The target was a C1q domain-containing protein from the pearl oyster Pinctada imbricata.

Target sequence: MTRNLKAPSPIYFSATLSSTFITTKSSDILVYNNVITNKGNGYNPSNGTFVCPRDGTYLIAYSVLNKRQNTLHAYLRINGSDKIKAVARGDHTFTSAERVSIHELRKGDQVNVIVSEQGSQVFGYSFSNFAATYIPG

Starting binder, a 118-residue nanobody: EVQLQASGGGLVQPGGSLRLSCAASGITVSINEMSWYRQAPGKQREVVATISISGITNYQDSVEGRFTISRDMAKNTVYLQMNSLKPEDTAVYFCNAIDVRDGINDYWGQGTQVTVSS

Computed backbone of the complex, before any changes:
């Protein structure tokens, strides 16, 4: 076995919502606008989308804090296909939903977080986040 | 004691304007997320607009471009400027404050009636 002395460049991002996001249509993209870190520049805080910069395995996490909706459905969307779903059901209280998953991605794959319900409120102030990291292999 | 005093409602013709005020005491509007909600008869209370502690505003789709949320730090007051009013804007309007410094603590004001009819 030959030891590789060069690790691949790191790729990761972490972003939060700075303020409460109000969805304006069904299946709206949740735009986590407050970038904590964005190594590899795959995450675009203007549109809430991670564009995969390199083929490989990624750990992806998202959370939503539901601000008083009866039910809020969220999903991880990869290239328009809804993958990892969560529901925050809270009888008009603050409730959260979160998911962590691992995905094989190809360069150019688009990943974002979707909320089903129009007029939903996802609480800001770093109570809701979206993050991913490449897992070297 | 926290109090949120909403005022400025009334009867107005379609296409008209109103400015709602929410005077706060016991909290400071600049360090709370401030929101306006409305509730029409037989309907659930819904968010209309929010202004974050940093001043970022967000609006429900049906009011964007017509309504403006703002605040006056010196008067400790939040406003909702409502232009191009439509009959479907008829509702009781409520203001809400959320303090996020030590968890999530929120406060509600009494409502003010807005009626849009000819």

The site on the target spanned strands and loops, combining the aromatic residues F94, F123, Y125 and F127, the basic pair K67 and R68, and a stretch from S19 to T24. The nanobody met it with all three CDR loops and part of its framework. Residues are numbered sequentially along each chain, not by an antibody scheme. All structures and outcomes came from comparing computed models of the complex, and none was measured.

## Trial 1: N58Q+V100L+I104T

The starting design served as the first template, the running best on which changes were made. Its N58, in CDR2, hydrogen-bonded to the backbone of target T20 and lay against I22. In CDR3, V100 rested on target Y125 and I104 grazed target F94. Together, the changes were predicted to weaken binding. The variant could not be placed reliably, so no single change or lost contact could be blamed.

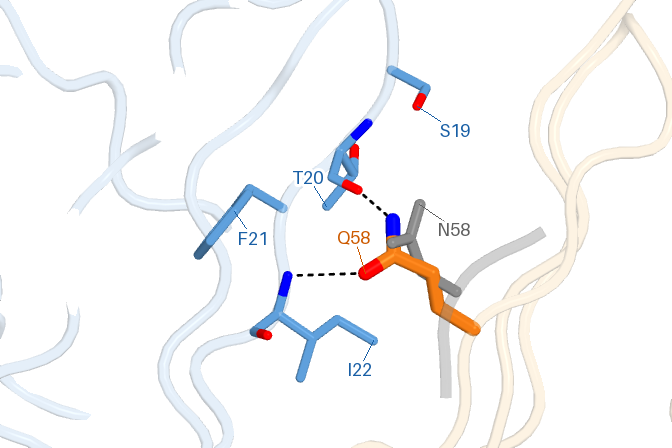
N58Q is shown with the old side chain in gray, the new one in orange, and target S19, T20, F21 and I22 in blue. Throughout, dashed lines are the polar contacts of just the one model drawn; the text counts only contacts that most of the models share.

## Trial 2: V100S

Serine replaced only the CDR3 valine that leaned on target Y125. Predicted binding was much weaker, and no dependable pose emerged. A small polar side chain was probably a poor substitute for valine's hydrocarbon surface beside an aromatic ring.

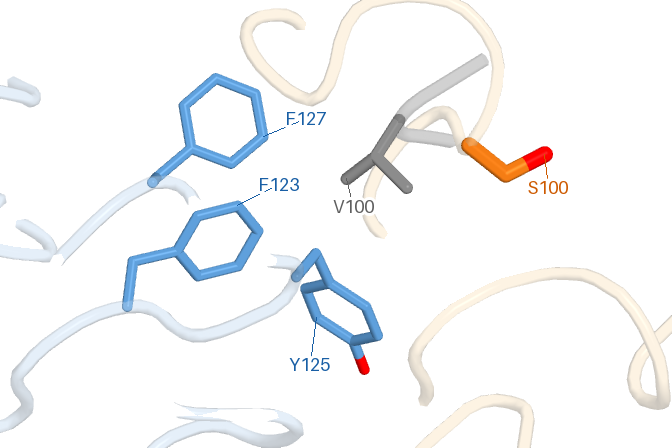
V100S is overlaid on the template's pose, near target F123, Y125 and F127.

## Trial 3: I98W

The binder's I98, in CDR3, sat among target K67, F94 and F123. Tryptophan there was predicted to diminish binding. Its contacts were uncertain, but the double ring may have been too large for the space, however suitable its aromatic neighbours looked.

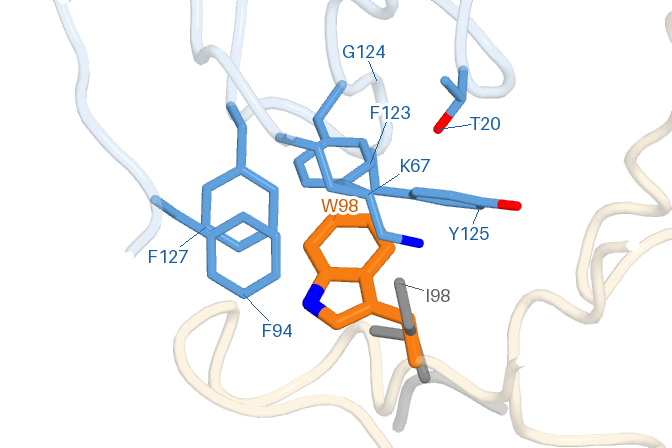
I98W is shown among target residues including K67, F94, F123 and Y125.

## Trial 4: N58R

Arginine replaced the CDR2 asparagine that bonded to the target's T20 backbone and touched I22. This was predicted to strengthen binding, and the variant became the template. R58 gave up the hydrogen bond but lay against both F21 and I22 of the target. No salt bridge appeared, so the benefit probably came from the long side chain covering more nonpolar surface.

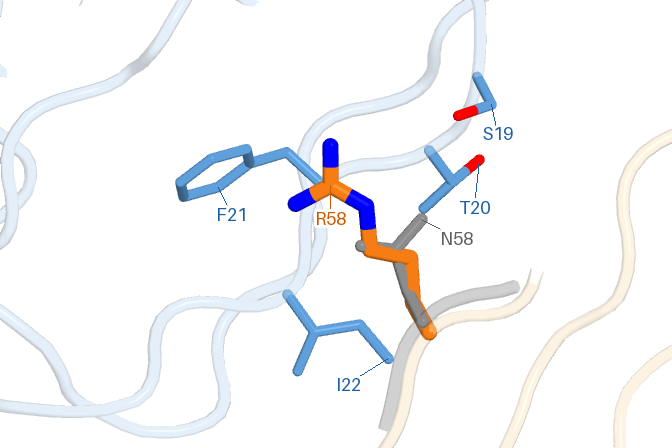
N58R is shown beside target S19, T20, F21 and I22.

## Trial 5: I98V

This change trimmed one carbon from the CDR3 isoleucine that contacted target K67, F94 and F123. Predicted binding was stronger, and V98 joined R58 in the template. Valine still met both phenylalanines but no longer pressed on K67. It may have left that lysine more room to pair with binder E33, and a cramped space would also fit the tryptophan result.

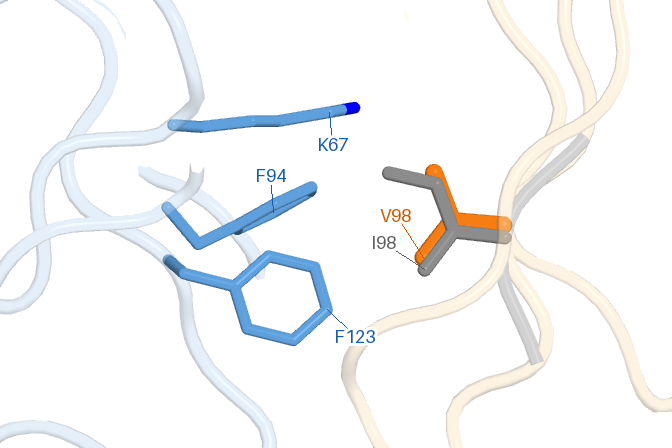
I98V is shown with target K67, F94 and F123.

## Trial 6: D106H

In CDR3, D106 lay against target R68 and formed a salt bridge with it. Histidine was predicted to weaken binding greatly, leaving the binder's position unresolved. Being mostly uncharged at neutral pH, it probably could not replace the carboxylate as a partner for arginine.

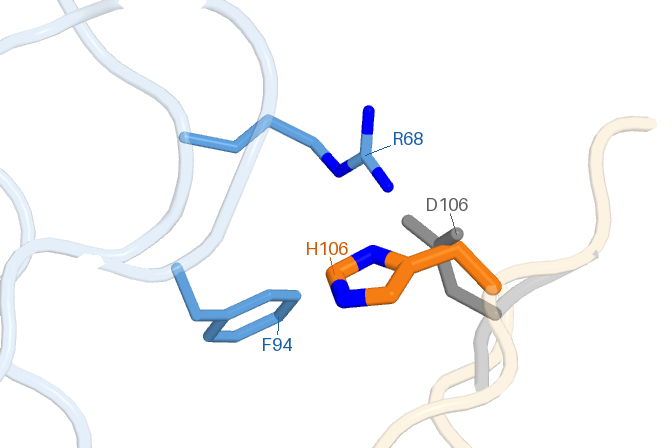
D106H is overlaid on the template's pose, beside target R68 and F94.

## Trial 7: I53Y+I56G+V100I

In CDR2, I53 touched target Y125 and I56 skimmed target S18 and S19, while V100 in CDR3 rested on target F123 and Y125. The combination was predicted to diminish binding. Y53 kept the Y125 contact, G56 had no lasting partner, and I100 added target F127 to valine's contacts. These contacts did not explain the loss, though glycine may have loosened CDR2 or the larger residues fitted less well.

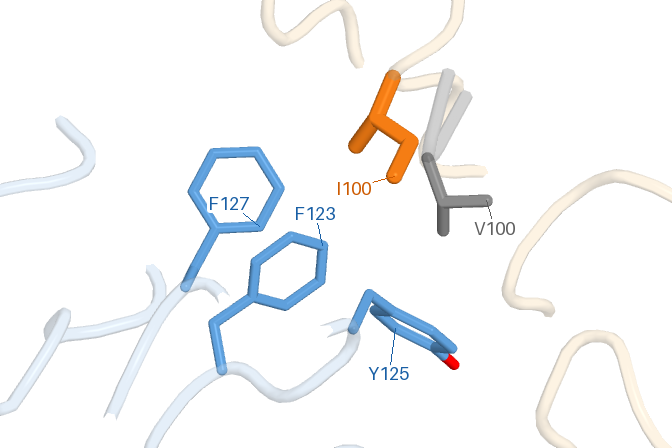
V100I is shown with target F123, Y125 and F127.

## Trial 8: S52V

The small CDR2 residue S52 sat against target Y125. With valine in its place, predicted binding was far weaker. No trustworthy pose was found, but the branched side chain may have crowded the tyrosine, or serine's polar character may have mattered.

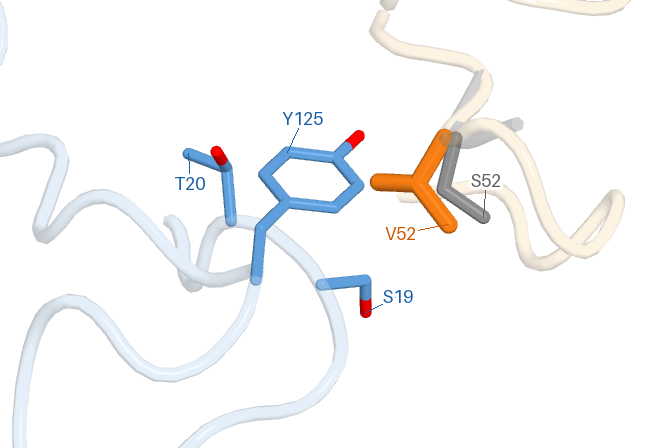
S52V is overlaid on the template's pose, near target S19, T20 and Y125.

## Trial 9: E33L+I53Y+Y59N

E33, in CDR1, formed a salt bridge with target K67, hydrogen-bonded to T20 and Y125, and lay against that tyrosine. In CDR2, I53 also touched Y125, and Y59 brushed target I22 and T24. The three changes were predicted to weaken binding severely, and the complex had no reliable arrangement. Leucine can make none of glutamate's polar bonds, making E33L a likely contributor, although this trial did not isolate it.

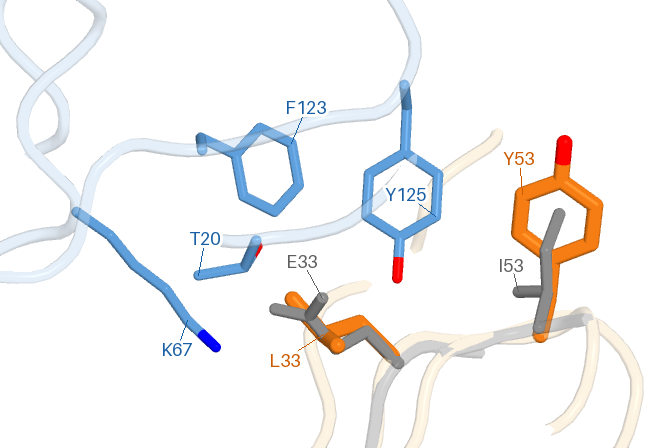
E33L and I53Y are overlaid on the template's pose, with target T20, K67, F123 and Y125.

## Trial 10: E33N

Asparagine, shorter and neutral, replaced the binder glutamate that linked target T20, K67 and Y125. This alone was predicted to diminish binding sharply. The binder shifted, and N33 bonded only to the T20 backbone. Binder S35 lost its hydrogen bond to K67, and binder I53 left Y125. New contacts, including a salt bridge from R58 to target D28, did not compensate. Glutamate's charge and reach therefore seemed to hold the surrounding interface in place.

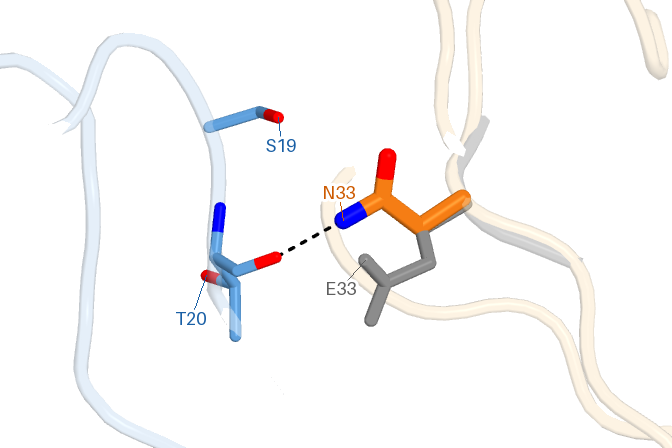
E33N is shown near target S19 and T20, with the template overlaid on the variant's pose.

## Trial 11: V29S+I56T+D106E

V29, in CDR1, had no consistent contact with the target, I56 grazed target S18 and S19, and D106 paired with target R68. The set was predicted to boost binding, and all three changes entered the template. S29 remained free of the target, T56 brushed S19, and E106 kept the salt bridge while also reaching target F94. Elsewhere, binder N32 settled against target Y125 and bonded to it through its own backbone, I53 and V100 left that tyrosine, and V100 gained target F127. Glutamate's extra length was a plausible cause, but the credit could not be divided.

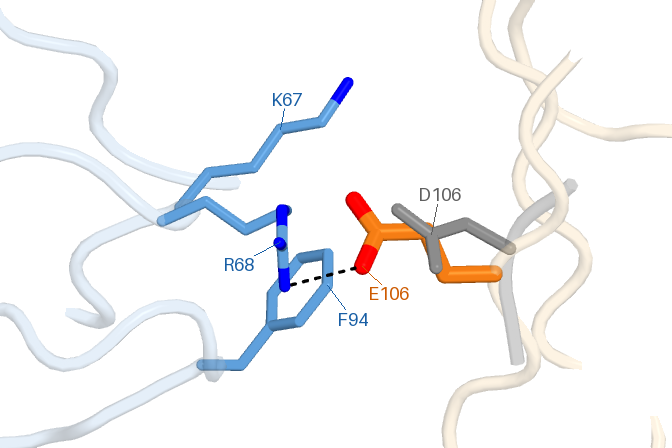
D106E is shown with target K67, R68 and F94.

## Trial 12: S30P

Proline replaced a CDR1 serine that had no lasting target partner. Predicted binding was essentially unchanged, and the template was kept. P30 also stayed clear of the target. Hydrogen bonds from binder S35 to target K67 and from binder Q44 to target N70 disappeared, suggesting that neither contributed much.

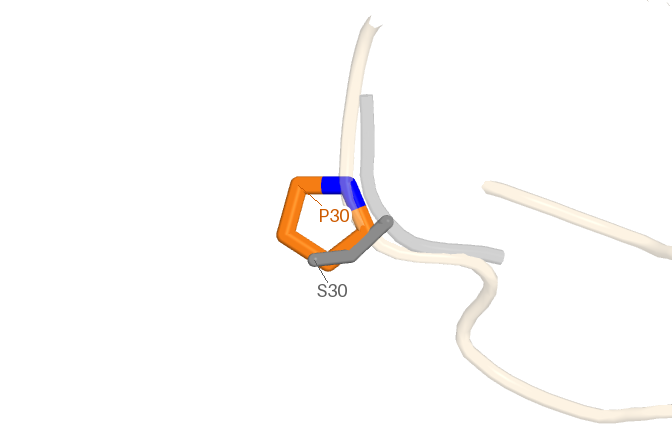
S30P is shown with no target residue close enough to draw.

## Trial 13: V100A

The template's V100 now rested on target F123 and F127. Shortening it to alanine was predicted to weaken binding. A100 still touched both rings but presumably covered less of them. Together with the serine result, this suggested a need for some hydrophobic bulk here.

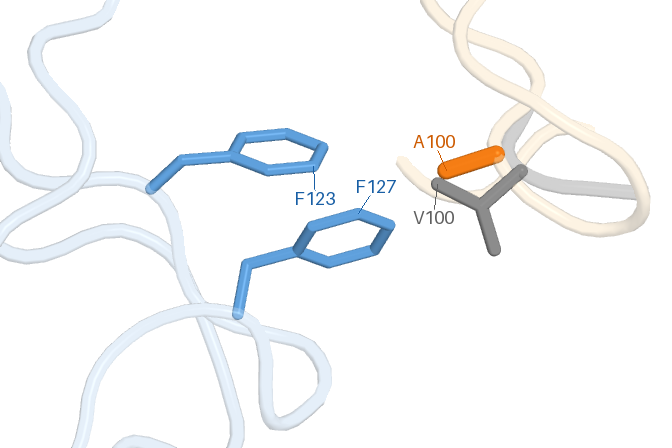
V100A is shown beside target F123 and F127.

## Trial 14: S52Y

Tyrosine replaced the CDR2 serine next to target Y125. Much weaker binding was predicted. Y52 lay against target S19 instead and bonded to the T20 backbone. Although binder V100 regained Y125, the binder lost its N32 bond to Y125, its S35 bond to K67 and its R58 contact with F21. As with valine, the likely problem was too little room for a side chain larger than serine.

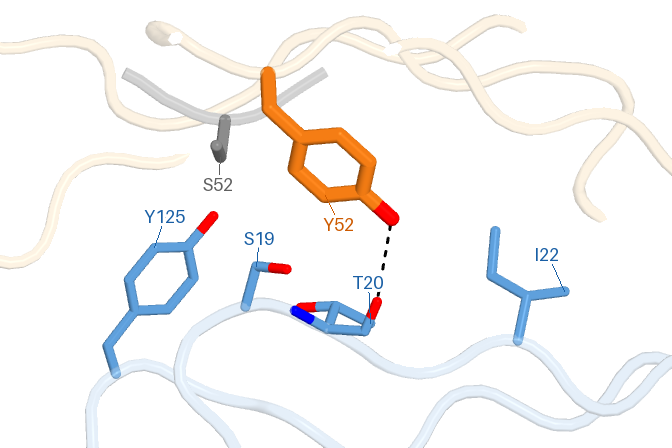
S52Y is shown with target S19, T20, I22 and Y125.

## Trial 15: I31L

I31, in CDR1, made no persistent contact with the target. Leucine left predicted binding about the same and was not carried forward. L31 found no partner either, which probably explained the tolerance. The S35 and Q44 hydrogen bonds lost in trial 12 vanished again without evident cost.

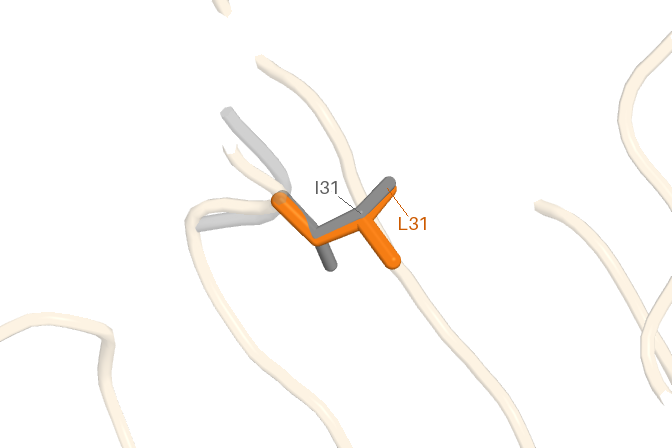
I31L is shown with no target residue within drawing distance.

## Trial 16: R58N

This change restored the starting asparagine where the binder's arginine covered target F21 and I22. It was predicted to diminish binding, so R58 stayed. N58 recovered the T20 backbone bond and kept I22 but lost F21. The reversal supported the inference from trial 4 that broader packing was worth more here than that hydrogen bond.

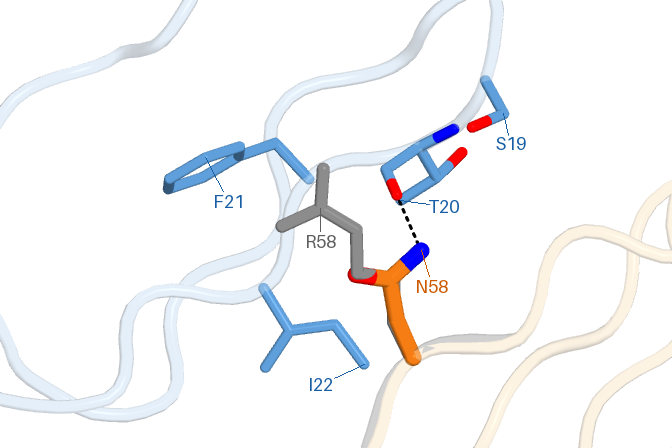
R58N is shown beside target S19, T20, F21 and I22.

## The resulting design

The best design was the template from trial 11, carrying V29S+I56T+N58R+I98V+D106E. Its predicted binding was far stronger than that of the start, and its interface was modelled with confidence.

Final sequence: EVQLQASGGGLVQPGGSLRLSCAASGITSSINEMSWYRQAPGKQREVVATISISGTTRYQDSVEGRFTISRDMAKNTVYLQMNSLKPEDTAVYFCNAVDVRDGINEYWGQGTQVTVSS

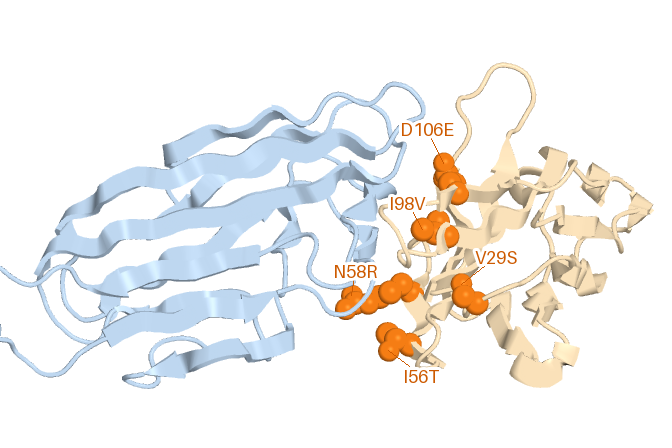
The final complex is shown with the target in pale blue, the binder in pale orange, and side chains that differ from the start as orange spheres.

## What the predictions favored

The predictions favored a binder that met the target's basic pair with two acids. Glutamate at position 33 tied together target K67, T20 and Y125. An acid at 106 paired with target R68, although glutamate's advantage over aspartate was never isolated.

Against the target's aromatic residues, modest aliphatic side chains fared best. Valine at 98 outdid isoleucine and tryptophan, and valine at 100 outdid alanine and serine. Leucine and isoleucine at 100 appeared only in losing combinations, so their own effects remained open. In CDR2, the models preferred a small serine at 52 beside target Y125 and a long arginine at 58 across target F21 and I22. Binder positions 30 and 31 each tolerated the one change tried.

On these predictions, the changes to avoid were removing either acid, adding bulk at 52 or 98, shrinking the side chain at 100, and trading the packing at 58 for a hydrogen bond.